# Fitting a minibinder to ribosomal protein uS19

How do you cover exposed aromatic and proline rings when lysines and glutamates lie right beside them? A binder has to shield the nonpolar surface from water without leaving a charge buried and unpaired. That is the problem posed by this site on the small ribosomal subunit protein uS19 from Rhodopirellula baltica.

Target sequence: MSRSSKKGPFVDPKVFFKVQKAAETGSKEPIKTWARSCTIVPEFVNVTFMVHNGRQHIKVLVTEDMVGHKLGEFAPTRTFKGHGGKGKR

Starting minibinder, 89 residues: DLEEDEGDDSEEQIEAYIEYFLRMLRREEREARDPDFRQLYRDSFNLVAKEHRRAKREGLSFKETLYYLIQEFLYRKHKLAAKKAREAQ

Computed backbone of the complex, before any changes:
Amino acid sequence: MSRSSKKGPFVDPKVFFKVQKAAETGSKEPIKTWARSCTIVPEFVNVTFMVHNGRQHIKVLVTEDMVGHKLGEFAPTRTFKGHGGKGKR
Amino acid sequence: DLEEDEGDDSEEQIEAYIEYFLRMLRREEREARDPDFRQLYRDSFNLVAKEHRRAKREGLSFKETLYYLIQEFLYRKHKLAAKKAREAQ
């Protein structure tokens, strides 16, 4: 089943309409979403999202290079366990 | 706080999305300069209105209908955009 899904990108309607509404109002506020499986389409370029990773919302600025990927790819569910920020040593 | 706070996909919310979609398509048709995009927006408006009326008459789920309509619209829009980009090269 997994590889024979419907043709075309999966685009979550809530994400799509939030983007369209923000464009109409000129809003630059990040768009909060849980739709990690939503495909990034050209209409989302330069839009900032707050994508939930299972624990919190991660800020994601969509760029042209991200088109065709899923929003969730940029809000990883795995906690980075390296020495982020300060380095412990 | 709440695990999921995007709210339900109540029938009332889905109706509001459909109404917004119809208004958006009418606006895009009115503002389109390219006759092929104008036709796309008009055809999409007619399809959304037709399928909404059918679902209401037959008691079908508007949520699944809305997903289908957005996917079809974006597929056709992106296909047309790709064609136009090729022609510009």

All structures and changes in binding described here are computed, and none is measured. Each design makes one substitution in the parent, meaning the best binder so far.

## Helix 1 and the target's helical face

The first design changes binder Phe21 to Ile. In the parent, its ring lies against target Phe17. By the model, the variant is less likely to bind. No reliable pose emerges, so the reason is a guess: isoleucine branches next to the backbone and may fit this helical position awkwardly.

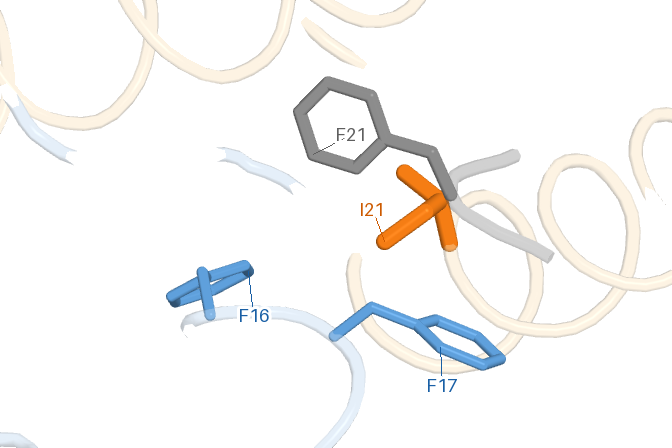
Phe21 to Ile, with the old side chain in gray, the new one in orange, and target Phe16 and Phe17 in blue. Dashes in these pictures mark polar contacts in a single prediction; the text goes by what most predictions agree on, which may be fewer bonds.

Further along the helix, Arg27 to Tyr replaces a binder residue that only grazes target Glu24. The predicted likelihood of binding stays about the same, and the parent is kept. Tyrosine finds no lasting partner, and the arginine's glancing contact apparently contributes little here.

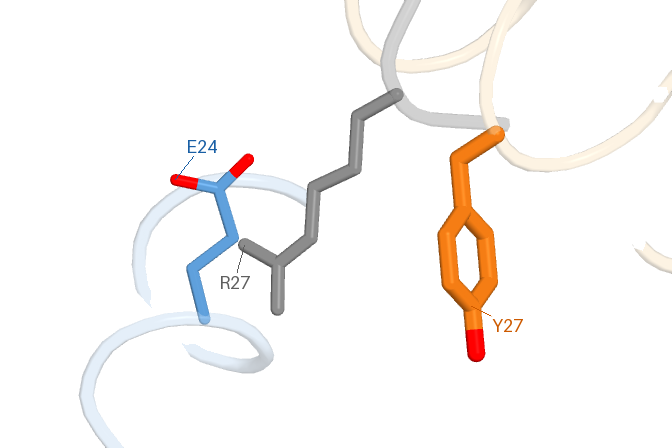
Arg27 to Tyr, shown with target Glu24.

## Around the target's Pro13

In binder helix 3, Leu66 to Trp enlarges a side chain resting on target Pro13. The model rates this design less likely to bind and cannot place it with confidence. The indole may be too bulky for the space that leucine occupies.

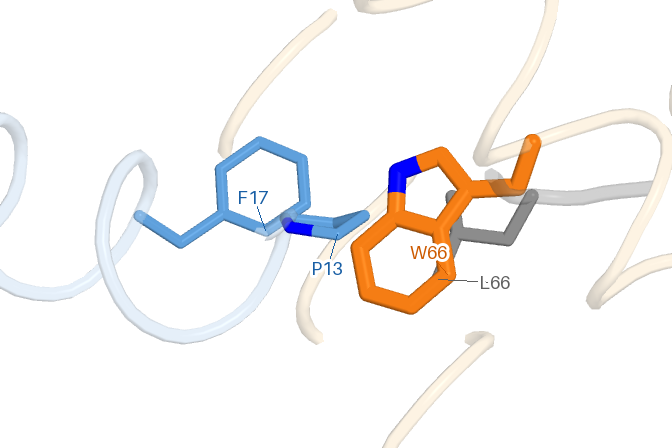
Leu66 to Trp beside target Pro13 and Phe17.

Glu6 to Trp alters the binder's N-terminal loop, where the glutamate has no consistent contact with the target. Binding is predicted to be about as likely as before, so the parent stands. The tryptophan does reach target Pro13, but the cost of ordering a flexible loop may cancel that gain.

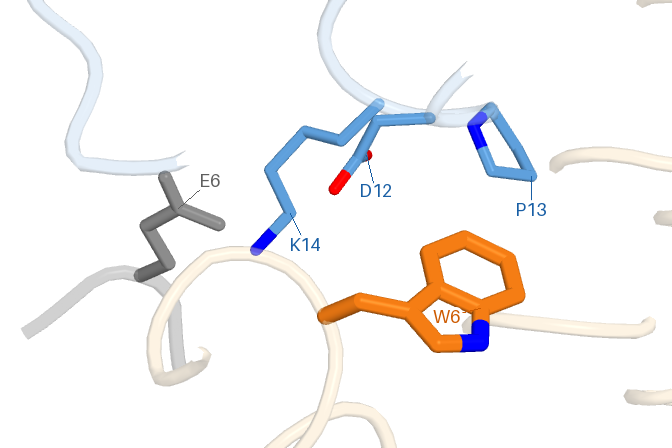
Glu6 to Trp near target Asp12, Pro13 and Lys14, with the old binder overlaid on the new pose.

## The target's Glu43 and its phenylalanine pair

Binder Lys77 forms a salt bridge with target Glu43, and Lys77 to Glu reverses its charge. The result is less likely to bind, by the model. There is no trustworthy pose to inspect, but repulsion between two neighbouring carboxylates is a reasonable inference.

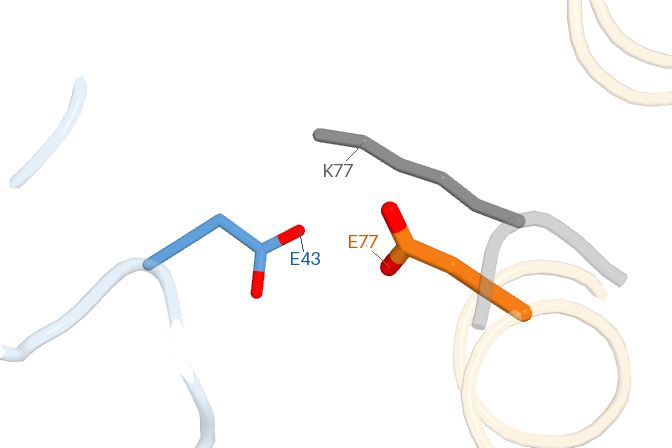
Lys77 to Glu, shown with target Glu43.

Next door, His78 to Met replaces a binder ring that lies against target Val41, Pro42 and Glu43 and hydrogen bonds to that glutamate. Modelled binding becomes less likely, with no dependable placement of the binder. Methionine offers nonpolar surface, but its side chain cannot donate the hydrogen bond, which may explain the loss.

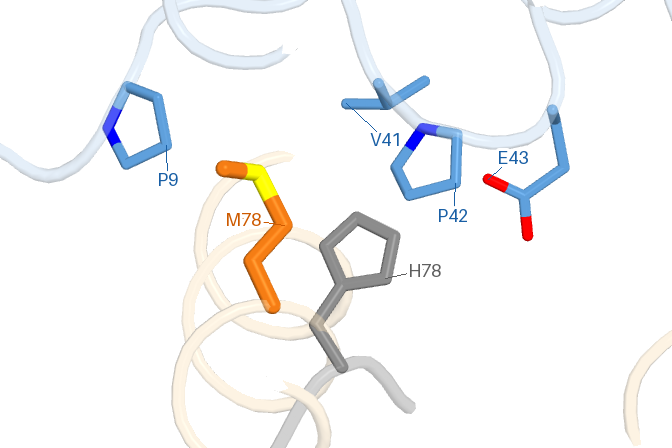
His78 to Met among target Pro9, Val41, Pro42 and Glu43.

Back on helix 1, Phe21 to Ala removes the binder ring that touches target Phe17. The model finds this design about as likely to bind as the parent, which is retained. Alanine still touches Phe17. The ring therefore seems dispensable, and isoleucine's trouble probably lies in its branched shape or lower helix propensity.

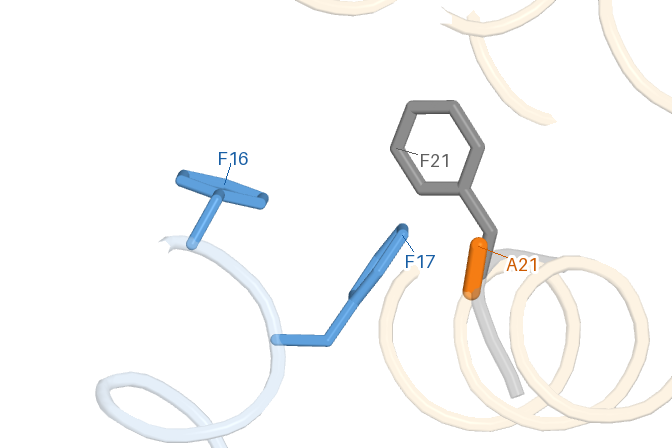
Phe21 to Ala beside target Phe16 and Phe17.

His78 to Gln puts an amide in place of the binder imidazole that contacts target Val41, Pro42 and Glu43. This variant is predicted to be less likely to bind, and its pose is uncertain. Glutamine can donate hydrogen bonds, so that ability alone seems insufficient. Taken with methionine, it suggests that the site prefers a donor held in a compact, rigid ring.

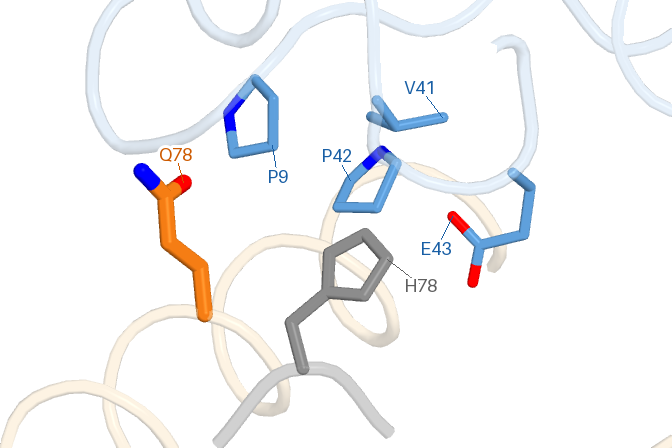
His78 to Gln, shown with target Pro9, Val41, Pro42 and Glu43.

## Along the target from Pro9 to Pro13

The parent is still the starting sequence, in which binder Tyr67 covers target Phe10 and Pro13. The substitution here is Tyr67 to Thr. By the model, this design is far more likely to bind, and it becomes the parent.

Threonine keeps the contact with Phe10 and gives up Pro13. Elsewhere, binder Glu6 gains a salt bridge to target Lys18, while binder Gln71 loses its hydrogen bond to the backbone of target Pro9. These scattered changes suggest that the smaller side chain lets the whole binder settle more comfortably.

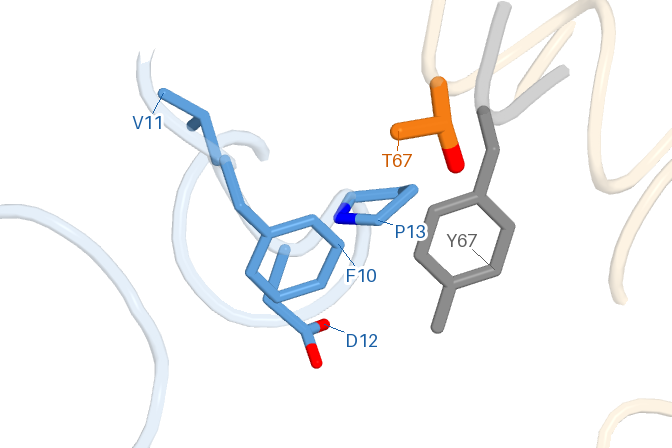
Tyr67 to Thr alongside target Phe10, Val11, Asp12 and Pro13.

On binder helix 1, Ile14 to Tyr changes a residue that makes no persistent contact with the target. The model judges binding more likely, and Tyr14 joins Thr67 in the parent. The new ring rests on target Pro13. Its extra reach probably helps, and aromatic faces generally pair well with proline rings.

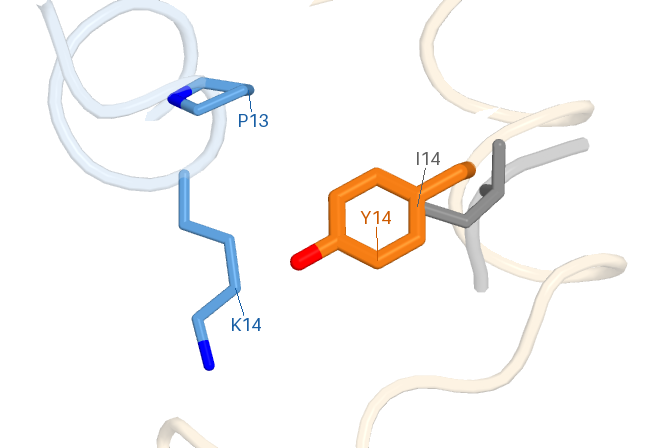
Ile14 to Tyr near target Pro13 and Lys14.

In this parent, binder Gln71 again hydrogen bonds to the backbone of target Pro9. Gln71 to Asn shortens it by one methylene. The computed likelihood of binding hardly moves, and glutamine stays.

Asparagine bonds to the backbone of target Val11 instead and nestles against that residue. Binder Met24 gains contact with target Phe16, while binder Leu74 loses target Val41. This looks like an even trade, with the target loop offering a backbone partner to either amide.

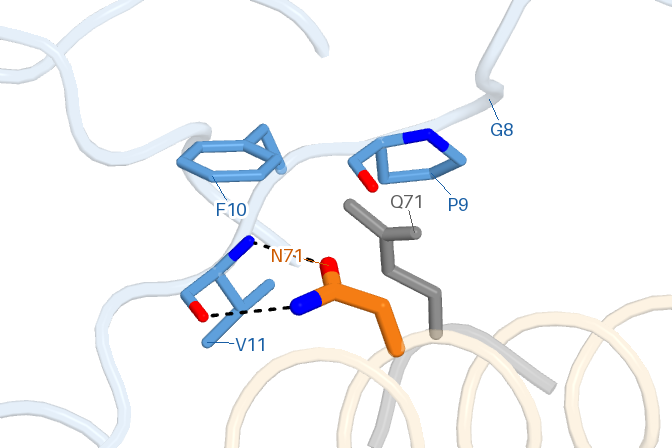
Gln71 to Asn beside target Gly8, Pro9, Phe10 and Val11.

Leu74 to Tyr changes a binder residue seated among target Val11, Phe16 and Val41. The design is far less likely to bind, by the model, so leucine is kept.

Tyrosine retains those neighbours and adds target Pro9 and Glu43. Binder Tyr20 also picks up target Gln20, and binder Phe21 and Met24 pick up target Phe16. However, binder Phe21, Leu66 and Ile70 all lose target Phe17. The larger ring plausibly levers the helices off that phenylalanine, so added local contact comes at the expense of the wider fit.

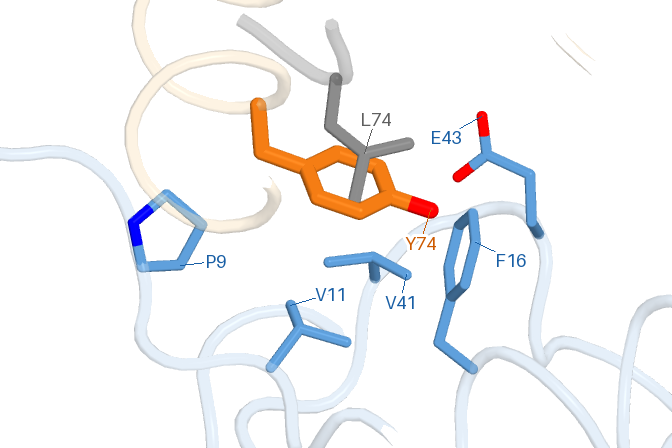
Leu74 to Tyr among target Pro9, Val11, Phe16, Val41 and Glu43.

## The binder's N-terminal loop and helix 1

Glu3 to Gln neutralizes a binder loop residue that just brushes target Trp34. The model sees binding as about equally likely, and the substitution is not carried forward. Glutamine has no stable target contact, suggesting that this position matters little to the interface.

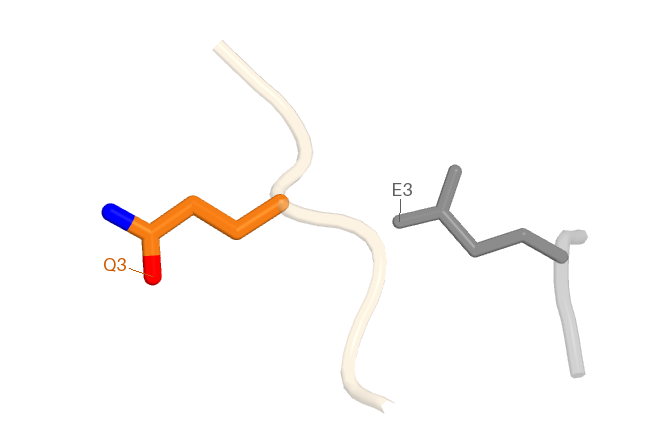
Glu3 to Gln, with the old binder overlaid on the new pose and no target residue near enough to draw.

Binder Tyr17 lies against target Lys14 and Phe17. With Tyr17 to Val, predicted binding is less likely, and the parent is unchanged. Valine still touches Phe17 but misses Lys14. Binder Leu66 also loses target Phe17, and binder Phe73 loses target Phe16. The tyrosine may both cover the lysine's hydrocarbon stem and help keep helix 3 seated.

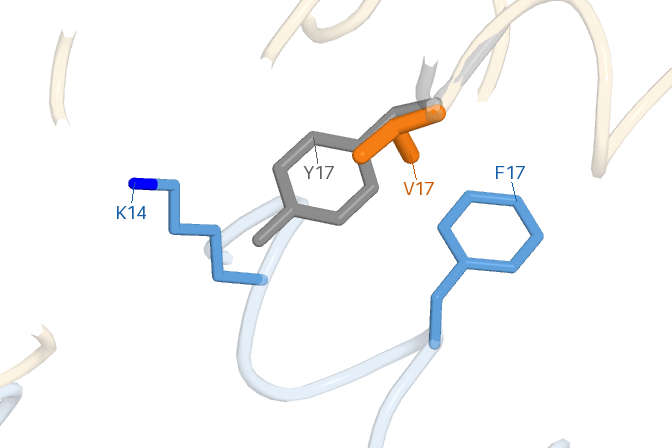
Tyr17 to Val, shown with target Lys14 and Phe17.

Tyr14 to Phe takes the hydroxyl off the binder ring that rests on target Pro13. This leaves the design about as likely to bind in the model, and tyrosine remains. Phenylalanine keeps the proline contact, which points to the ring as the useful part.

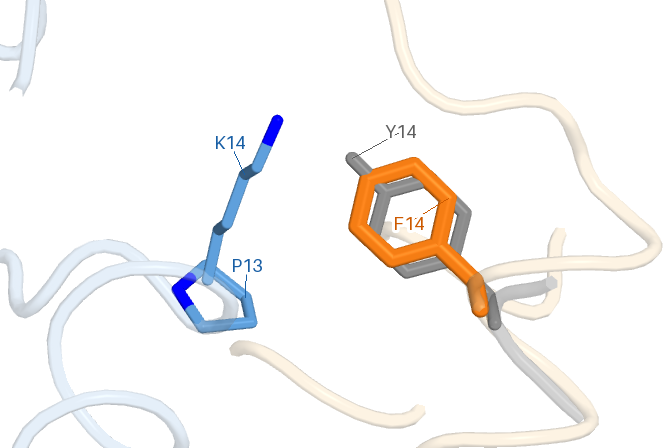
Tyr14 to Phe near target Pro13 and Lys14.

Glu4 to Ile puts a hydrophobic side chain in the binder loop, where the glutamate only skims target Trp34. This design is more likely to bind, by the model, and becomes the parent.

Isoleucine settles against target Lys14, Phe17 and Lys18. The backbones of binder Leu2 and Asp8 also gain hydrogen bonds to target Lys21 and Lys14, respectively. A nonpolar anchor among the ring and the lysine stems probably holds the loop where these bonds can form.

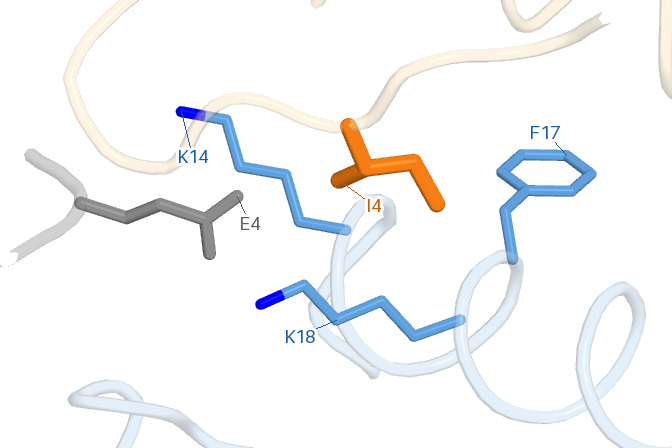
Glu4 to Ile with target Lys14, Phe17 and Lys18, and the old binder overlaid on the new pose.

## The whole interface

The best design overall combines Tyr67 to Thr, Ile14 to Tyr and Glu4 to Ile. By the model, it is far more likely to bind than the start, and its interface is predicted with confidence.

Final sequence: DLEIDEGDDSEEQYEAYIEYFLRMLRREEREARDPDFRQLYRDSFNLVAKEHRRAKREGLSFKETLTYLIQEFLYRKHKLAAKKAREAQ

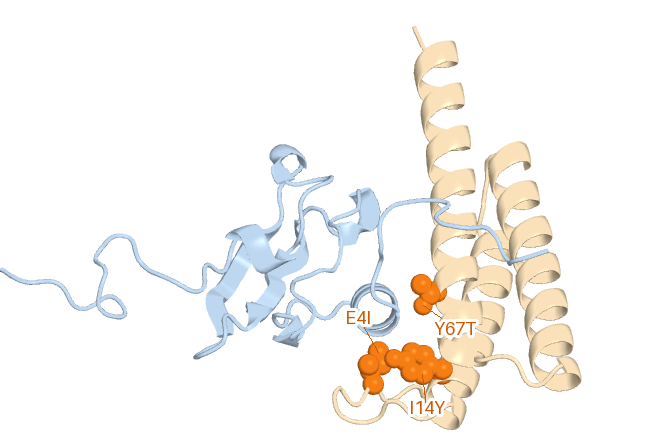
The final complex, with the target in pale blue, the binder in pale orange, and the side chains that differ from the start as orange spheres.

The predictions favor a closely fitted nonpolar core over target Val11, Pro13, Phe16 and Phe17. On the binder, that means leucines at 66 and 74, tyrosine at 17 and an aromatic ring at 14, supported by Ile70 and Phe73, which are not varied here. Threonine suits position 67 beside target Phe10, and isoleucine at 4 appears to anchor the loop.

At the rim, the predictions favor keeping binder Lys77 and His78 against target Glu43, one for its positive charge and the other probably for its hydrogen-bonding ring. They disfavor an acid at 77, methionine or glutamine at 78, large aromatics at 66 or 74, valine at 17 and isoleucine at 21. Above all, they favor side chains sized to add contact while keeping target Phe17 covered.